Mutational analysis of a minibinder against Rhodomicrobium CheW

The binder covers a surface of Rhodomicrobium CheW made largely of β-strands, with a helical stretch and loops alongside. This surface offers valine side chains for nonpolar packing, negatively charged glutamates, and backbone groups available for hydrogen bonding. The binder is a helical miniprotein of 64 residues that meets it mainly through helix 1, the following loop and helix 2. All structures and outcomes described here are computational predictions, and none has been tested in an experiment.

Target sequence: MADQTHYVTLGVAGGLFAVPVESVQQILEIQPIAAMPNAPADFIGLIDVRGQNVPVIDLRAKLALPAAADTQNTRIIVLDVAVGGVTRRFALKTDQVFEVTGLDEGALEPPPDLGARWRADCVAGVGRRAGAFVTVLDLDQLFLADALASDGAVETQHIS

Starting binder sequence: SEERLARYLRIAKQANPVLAAIRRFLKPLVRGGLSEAEKDVIRRFLRDNGIDIDFDEVIREVNQ

Structure prediction before any mutation:
Amino acid sequence: MADQTHYVTLGVAGGLFAVPVESVQQILEIQPIAAMPNAPADFIGLIDVRGQNVPVIDLRAKLALPAAADTQNTRIIVLDVAVGGVTRRFALKTDQVFEVTGLDEGALEPPPDLGARWRADCVAGVGRRAGAFVTVLDLDQLFLADALASDGAVETQHIS
Amino acid sequence: SEERLARYLRIAKQANPVLAAIRRFLKPLVRGGLSEAEKDVIRRFLRDNGIDIDFDEVIREVNQ
Repeated sequence: MADQTHYVTLGVAGGLFAVPVESVQQILEIQPIAAMPNAPADFIGLIDVRGQNVPVIDLRAKLALPAAADTQNTRIIVLDVAVGGVTRRFALKTDQVFEVTGLDEGALEPPPDLGARWRADCVAGVGRRAGAFVTVLDLDQLFLADALASDGAVETQHIS
Repeated sequence: SEERLARYLRIAKQANPVLAAIRRFLKPLVRGGLSEAEKDVIRRFLRDNGIDIDFDEVIREVNQ
């Protein structure tokens, strides 16, 4: 069995991104998501996944990219992420999902300095897939603010 | 592990269900080496999901 890290590759605003497949629990087609008042700008709402309410986060907003309308290619990726040592379930809305794959050989490189376009703290590094640049997301950092907000709001009752 | 592989196969299909894409996913797995138990996981996955890929042919192609 290959011991290479495998990723789900996804598209956002014409860019190629990746998340570790180990973190991915399910990939869903877009469905209606009820917005919540006073939610952070990148919080879209909640979705029911096998009886659990899962926060859906707008990946475009997380990456400070312009908003776009949903299409038939829009996907929701359900993730289990260790945030601050605690596993939490979040979902990302993405423009599209391409495949599960390993990346080209070589260490990930630091992301280029693009000013505020990319939040460097949400990027684990840059690799390649068939020669094309792939930005690997740092899921712990990507969801840190959402996990903290969840603890102080709705998720406070998960004291159970 | 067998459970980890089964999950990867499910996610790979959800990501891209096209036969050519599933085949592209399988080839590197075979190239990286699979136990007989892991091969059986793949055979069951292909059968249970009605995926028309000849896995023995994929193995032969990689071993050429």

Each trial mutates the current lead, meaning the best binder so far, and is compared with it. The starting design is the first lead.

Trial 1 introduces Y8K/P28I. Binder Tyr8, in helix 1, rests against target Met1, His6, Val21 and Glu22 and hydrogen-bonds to that glutamate, while Pro28, in helix 2, has no stable target contact. The variant is predicted to bind much more weakly and is discarded. It cannot be placed reliably on CheW. Loss of the aromatic packing may contribute, but the effects of the two mutations cannot be separated.

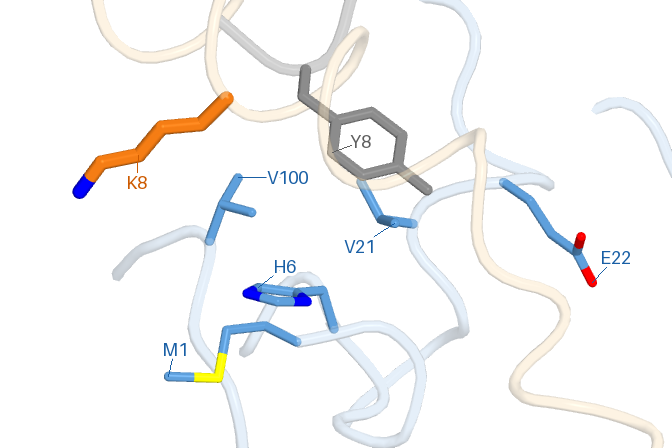
Y8K, with the old side chain in gray, the new one in orange, and target Met1, His6, Val21, Glu22 and Val100 in blue. Throughout, dashed lines are the polar contacts of just the one model drawn; a bond that most other predictions lack is treated as absent in the text.

Trial 2 makes I11V/A12Y in helix 1. Binder Ile11 lies against target Val21, Val24, Gln25 and Ile27, and Ala12 touches target Val100. Predicted binding is greatly reduced, so the starting design is kept. No dependable bound arrangement emerges. Valine may underfill the space that isoleucine occupies, and tyrosine may be too bulky for the place of alanine.

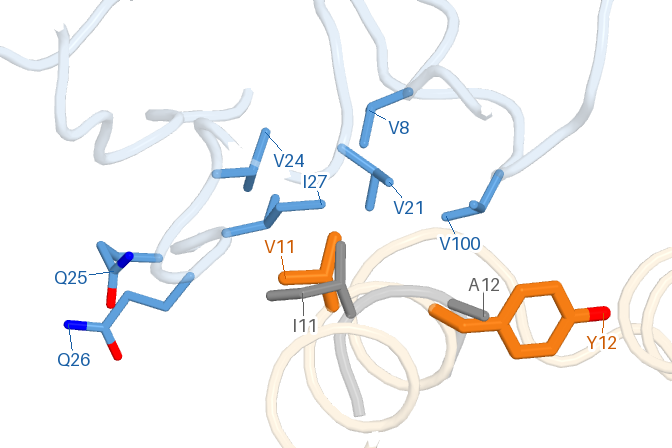
I11V/A12Y beside target Val21, Val24, Gln25, Ile27 and Val100.

Trial 3 tests N16S/E38D. Binder Asn16, in the loop after helix 1, hydrogen-bonds to the backbone of target Phe98, and Glu38, in helix 3, only grazes target Met1. This pair is predicted to bind far worse and is dropped. Its position on the target is uncertain, though one plausible cause is that serine is too short to reach the same backbone partner.

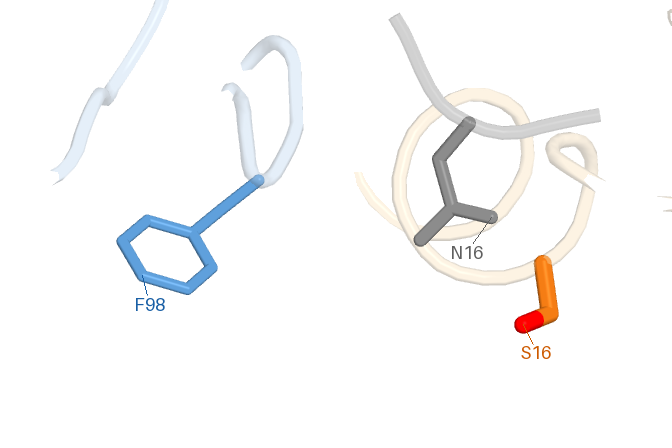
N16S near target Phe98, with the variant superimposed on the earlier design's pose.

Trial 4 combines Y8K/V18S. Binder Tyr8 contacts target Met1, His6, Val21 and Glu22, whereas the loop residue Val18 makes no lasting contact with CheW. The variant is predicted to bind much more tightly and becomes the current lead. Lys8 lies against target Val21 and forms a salt bridge with target Glu22, while Ser18 has no steady partner. Lysine plausibly suits this spot because its hydrocarbon stem can cover a valine while its charged tip meets a glutamate. Yet Y8K is also present in trial 1, so the accompanying mutation matters, in a way the contacts do not explain.

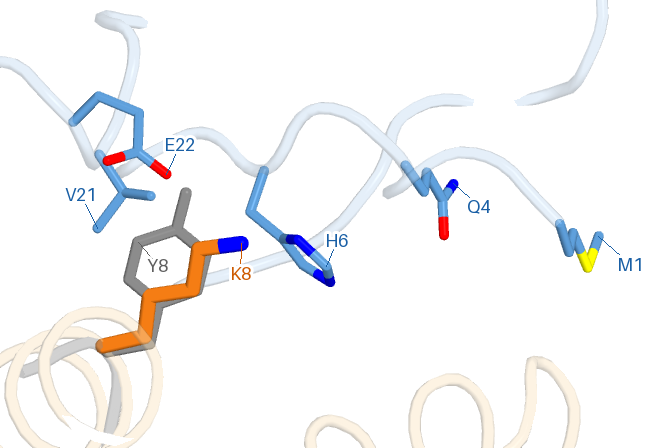
Y8K among target Met1, Gln4, His6, Val21 and Glu22.

Trial 5 applies R7Q/F25M. Binder Arg7, in helix 1, hydrogen-bonds to the backbone of target Val21, Glu22 and Val24, and also packs and pairs its charge with Glu22. Phe25, in helix 2, covers target His6 and Val100. Predicted binding falls sharply, and the lead stands. Gln7 keeps only the bond to target Val24, and Met25 only the contact with target Val100. Binder Arg4 and Lys8 also lose their salt bridges to target Glu22, and Ala15 leaves target Glu99. New packing of Lys8 on target His6 and Ile11 on target Ile27 apparently cannot offset these losses, among which the charge pairing may matter most.

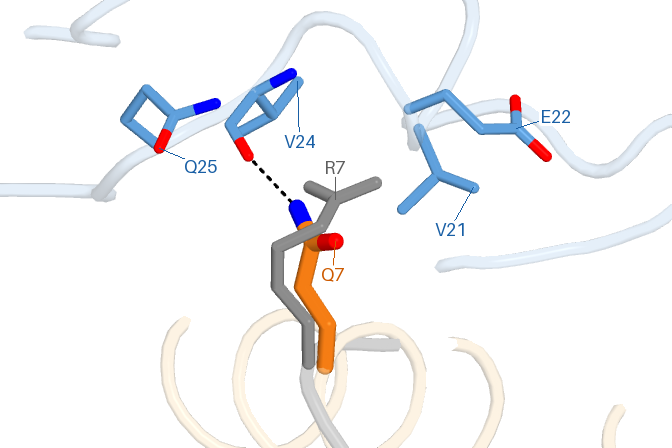
R7Q facing target Val21, Glu22, Val24 and Gln25.

Trial 6 places R10V/A15F in helix 1. Binder Arg10 hydrogen-bonds to the backbone of target Gln25, and Ala15 sits against target Glu99. The design is predicted to bind far more weakly and is set aside. The modelled complex is too uncertain to interpret, but a valine side chain cannot donate a hydrogen bond, and phenylalanine may crowd the target strand.

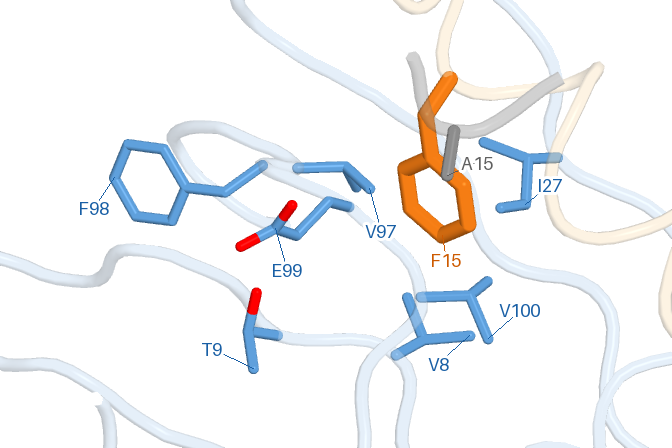
A15F overlaid on the earlier design's pose, near target Val8, Ile27, Val97, Phe98, Glu99 and Val100.

Trial 7 examines I11L/Q14H. In the current lead, Ile11 contacts target Val21, Val24 and Gln25. Gln14, a helical turn along, lies against target Gln26 and Ile27 and hydrogen-bonds to the backbone of the latter. Predicted binding is much worse, and neither mutation is kept. No well-defined complex results. Leucine preserves size but changes branching, and histidine is polar but less flexible than glutamine, so exact shape may matter at one or both positions.

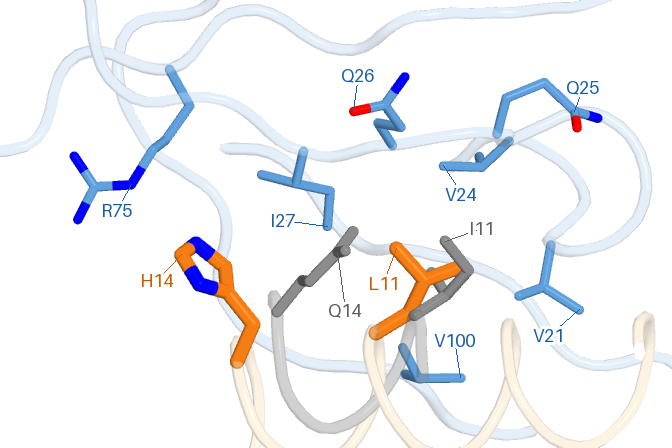
I11L/Q14H with target Val21, Val24, Gln25, Gln26 and Ile27.

Trial 8 makes A15M/N16D where helix 1 ends. Both original residues touch target Glu99, and Asn16 also bonds to the backbone of target Phe98. The variant is rejected, as it is predicted to bind much more weakly. It has no credible placement on CheW. Aspartate lacks the amide donor of asparagine and would bring negative charge near a glutamate, while methionine may need more room than is available.

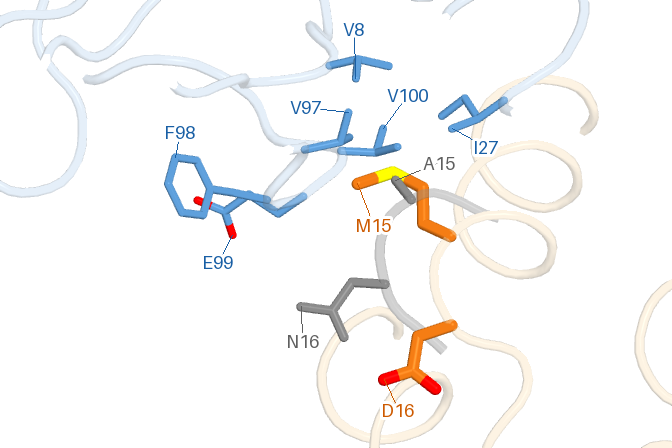
A15M/N16D alongside target Val97, Phe98, Glu99 and Val100.

Trial 9 introduces A12L/N16P, replacing the alanine that meets target Val100 and the asparagine that engages target Phe98 and Glu99. A large drop in predicted binding leaves the lead in place. The binding mode is unresolved. Proline cannot donate a hydrogen bond and restricts the loop backbone, and the larger leucine may add a cost of its own.

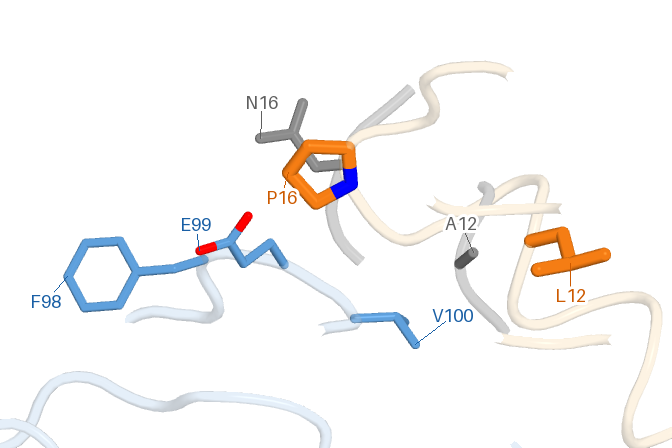
A12L/N16P next to target Phe98, Glu99 and Val100.

Trial 10 tests A12I/Q14W. Binder Ala12 touches target Val100, and Gln14 contacts target Gln26 and Ile27, with a hydrogen bond to the Ile27 backbone. The result is predicted to bind far worse and is not carried forward. With no trustworthy geometry to inspect, one inference is that the larger side chains hold helix 1 off the surface and disrupt that bond.

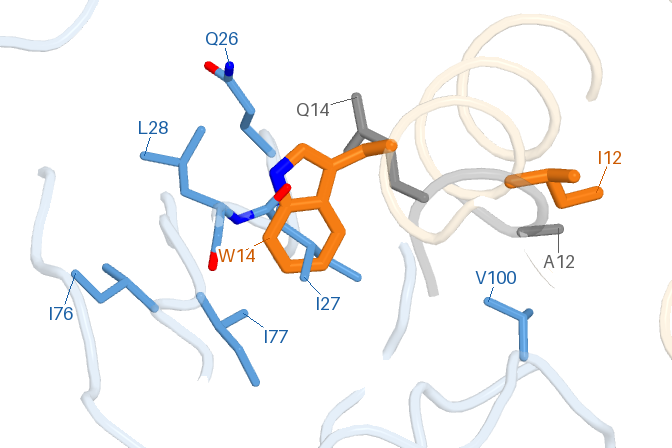
A12I/Q14W mapped onto the earlier design's pose, with target Gln26, Ile27, Leu28 and Val100.

Trial 11 pairs A12M/N16A, again altering the binder's contacts with target Val100 and with target Phe98 and Glu99. Predicted binding is strongly reduced, and the lead is retained. Met12 still rests on target Val100, but Ala16 has no persistent contact. Since a longer side chain can be accommodated at position 12 here, loss of the asparagine's interactions is the likelier cause, although no variant isolates it.

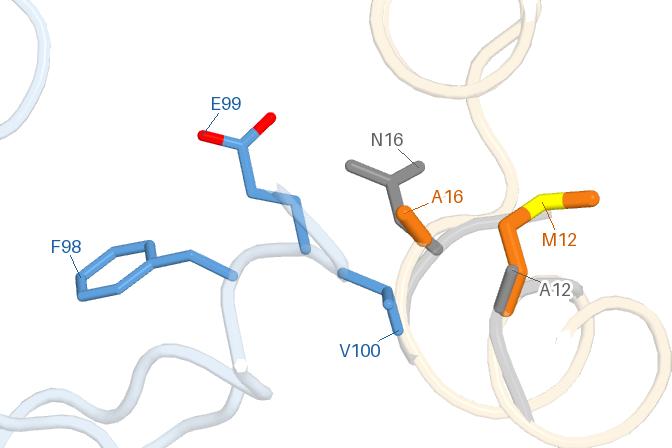
A12M/N16A shown with target Phe98, Glu99 and Val100.

Trial 12 applies R4F/F25P. Binder Arg4, early in helix 1, forms a salt bridge with target Glu22, and Phe25 lies over target His6 and Val100. The variant is predicted to bind much more weakly and is discarded. Its docking is uncertain. Phenylalanine cannot replace the charge at position 4, and proline removes the aromatic ring at position 25 and probably distorts helix 2.

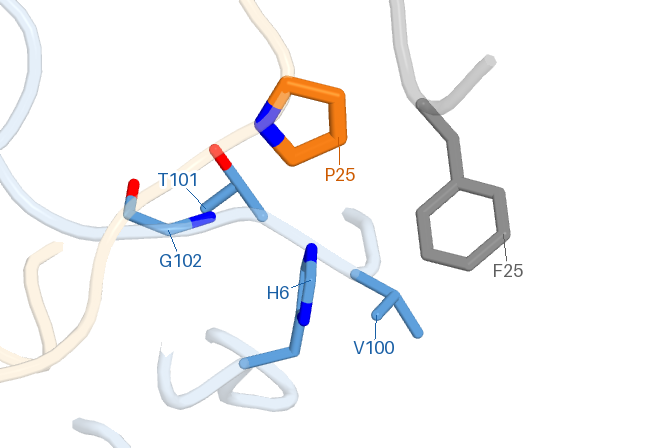
F25P superimposed on the earlier design's pose, near target His6, Val100, Thr101 and Gly102.

Trial 13 makes R7K/P28I. Binder Arg7 bonds to the backbone of target Val21, Glu22 and Val24 and forms a salt bridge with Glu22, while Pro28 just brushes target Gln4. Predicted binding is greatly improved, and this variant becomes the current lead. Lys7 keeps the backbone bonds to target Glu22 and Val24 without the salt bridge, and Ile28 packs against target Thr101. Binder Lys8 gains a hydrogen bond to target His6, while Gln14 loses its packing on target Ile27. Isoleucine may extend the nonpolar contact and make helix 2 more regular, but the gain cannot be assigned to it alone. This lead contains both mutations from trial 1, showing how much their predicted effect depends on the rest of the sequence.

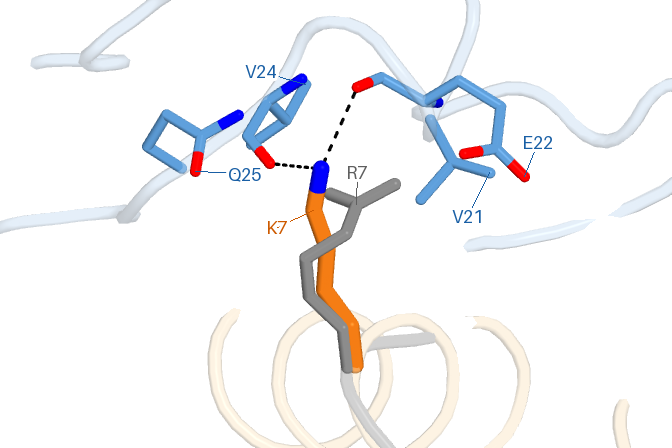
R7K beside target Val21, Glu22, Val24 and Gln25.

Trial 14 examines K7N/F25L. Binder Lys7 bonds to the backbone of target Glu22 and Val24, and Phe25 contacts target His6 and Val100. Predicted binding is essentially unchanged, so the lead stays. Asn7 has no steady partner, Leu25 retains only target Val100, and Lys8 now packs against target His6. The bonds from position 7 thus seem dispensable in this background, and leucine may supply enough nonpolar surface at position 25.

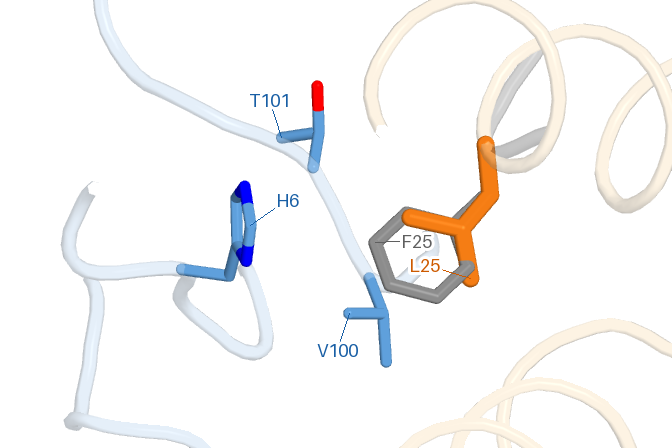
F25L with target His6, Val100 and Thr101.

Trial 15 introduces K7Y/I11P. Binder Lys7 reaches the backbone of target Glu22 and Val24, and Ile11 sits against target Val21, Val24 and Gln25. The pair is predicted to bind far worse and is dropped. No reliable complex is obtained. Proline within helix 1 probably disturbs the main binding element while removing its central nonpolar side chain, and the part played by tyrosine is unknown.

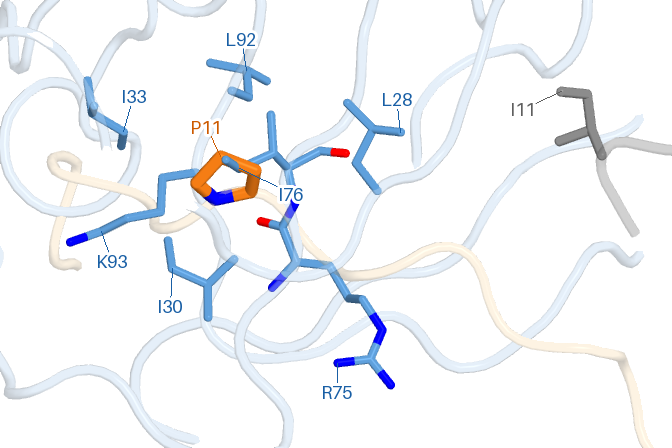
I11P laid onto the earlier design's pose, with target Leu28, Ile30, Ile33, Arg75, Ile76, Leu92 and Lys93.

Trial 16 places F25Y/L29N in helix 2. Binder Phe25 covers target His6 and Val100, and Leu29 scarcely reaches that histidine. The variant is predicted to bind about as well as the current lead and does not replace it. Tyr25 keeps both packing contacts and adds a hydrogen bond to target His6, while Asn29 remains marginal. Binder Ile28 gains contact with the same histidine, but Lys8 loses its bond to it, so one hydrogen bond may simply be traded for another.

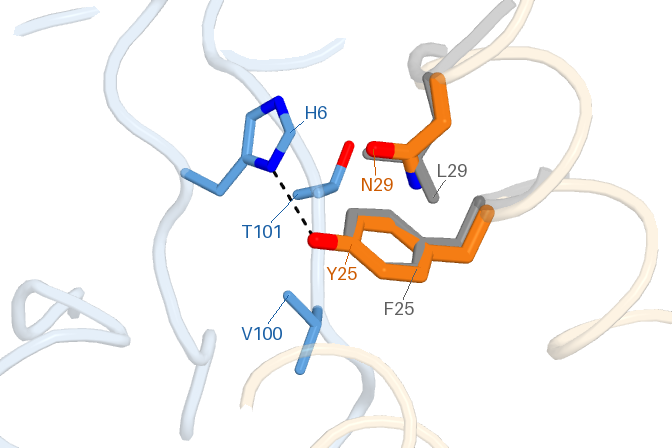
F25Y/L29N near target His6, Val100 and Thr101.

Trial 17 tests K7R/K8L. Binder Lys7 bonds to the backbone of target Glu22 and Val24, and Lys8 engages target His6, Val21 and Glu22. Predicted binding is greatly reduced, and the lead is kept. Arg7 recovers its earlier backbone bonds and its salt bridge with target Glu22, and Leu8 lies against target Met1 and Val21. Binder Gln14 and Leu34 also gain packing on target Ile27 and Met1, respectively. These additions apparently do not make up for the salt bridge and hydrogen bond of Lys8, although a cost from arginine itself cannot be excluded.

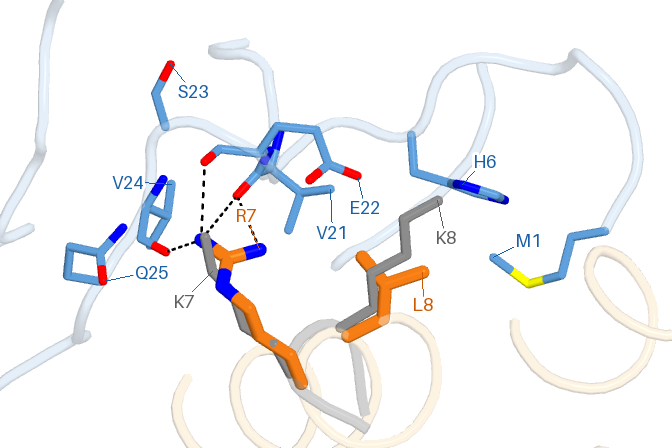
K7R/K8L among target Met1, His6, Val21, Glu22 and Val24.

The best design overall is the lead from trial 13. It carries R7K/Y8K/V18S/P28I, has a confidently modelled interface, and is predicted to bind much more tightly than the starting design.

Final binder sequence: SEERLAKKLRIAKQANPSLAAIRRFLKILVRGGLSEAEKDVIRRFLRDNGIDIDFDEVIREVNQ

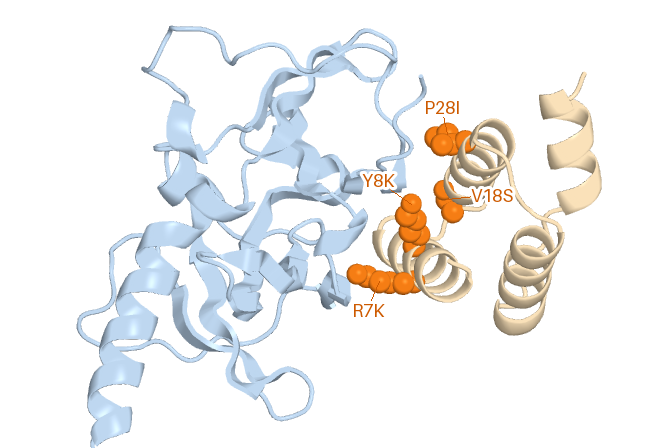
The whole final complex, with the target in pale blue, the binder in pale orange, and side chains that differ from the start as orange spheres.

The predictions favor a binder that brings positive charge to target Glu22, here through Arg4 and Lys8, with the lysine also reaching target Val21 and His6. Position 7 appears less demanding, since designs with lysine or asparagine fare similarly in the final background. Polar side chains that bond to the target backbone run along the interface: Arg10 to target Gln25, Gln14 to target Ile27, and Asn16 to target Phe98. Between them, binder Ile11 covers target Val21 and Val24, and the small Ala12 and Ala15 fit against target Val100 and Glu99. In helix 2, position 25 accepts phenylalanine, tyrosine or leucine over target Val100, Ile28 packs against target Thr101, and Arg24 pairs with target Glu99, though it also lies near the like charge of target Arg129.

Because the mutations come in pairs, preferences at single positions remain inferences. Within that limit, the predictions disfavor losing the charge pairing with target Glu22, replacing binder Arg10, Ile11, Gln14 or Asn16, enlarging binder Ala12 or Ala15, and introducing proline into the contacting helices or the loop between them.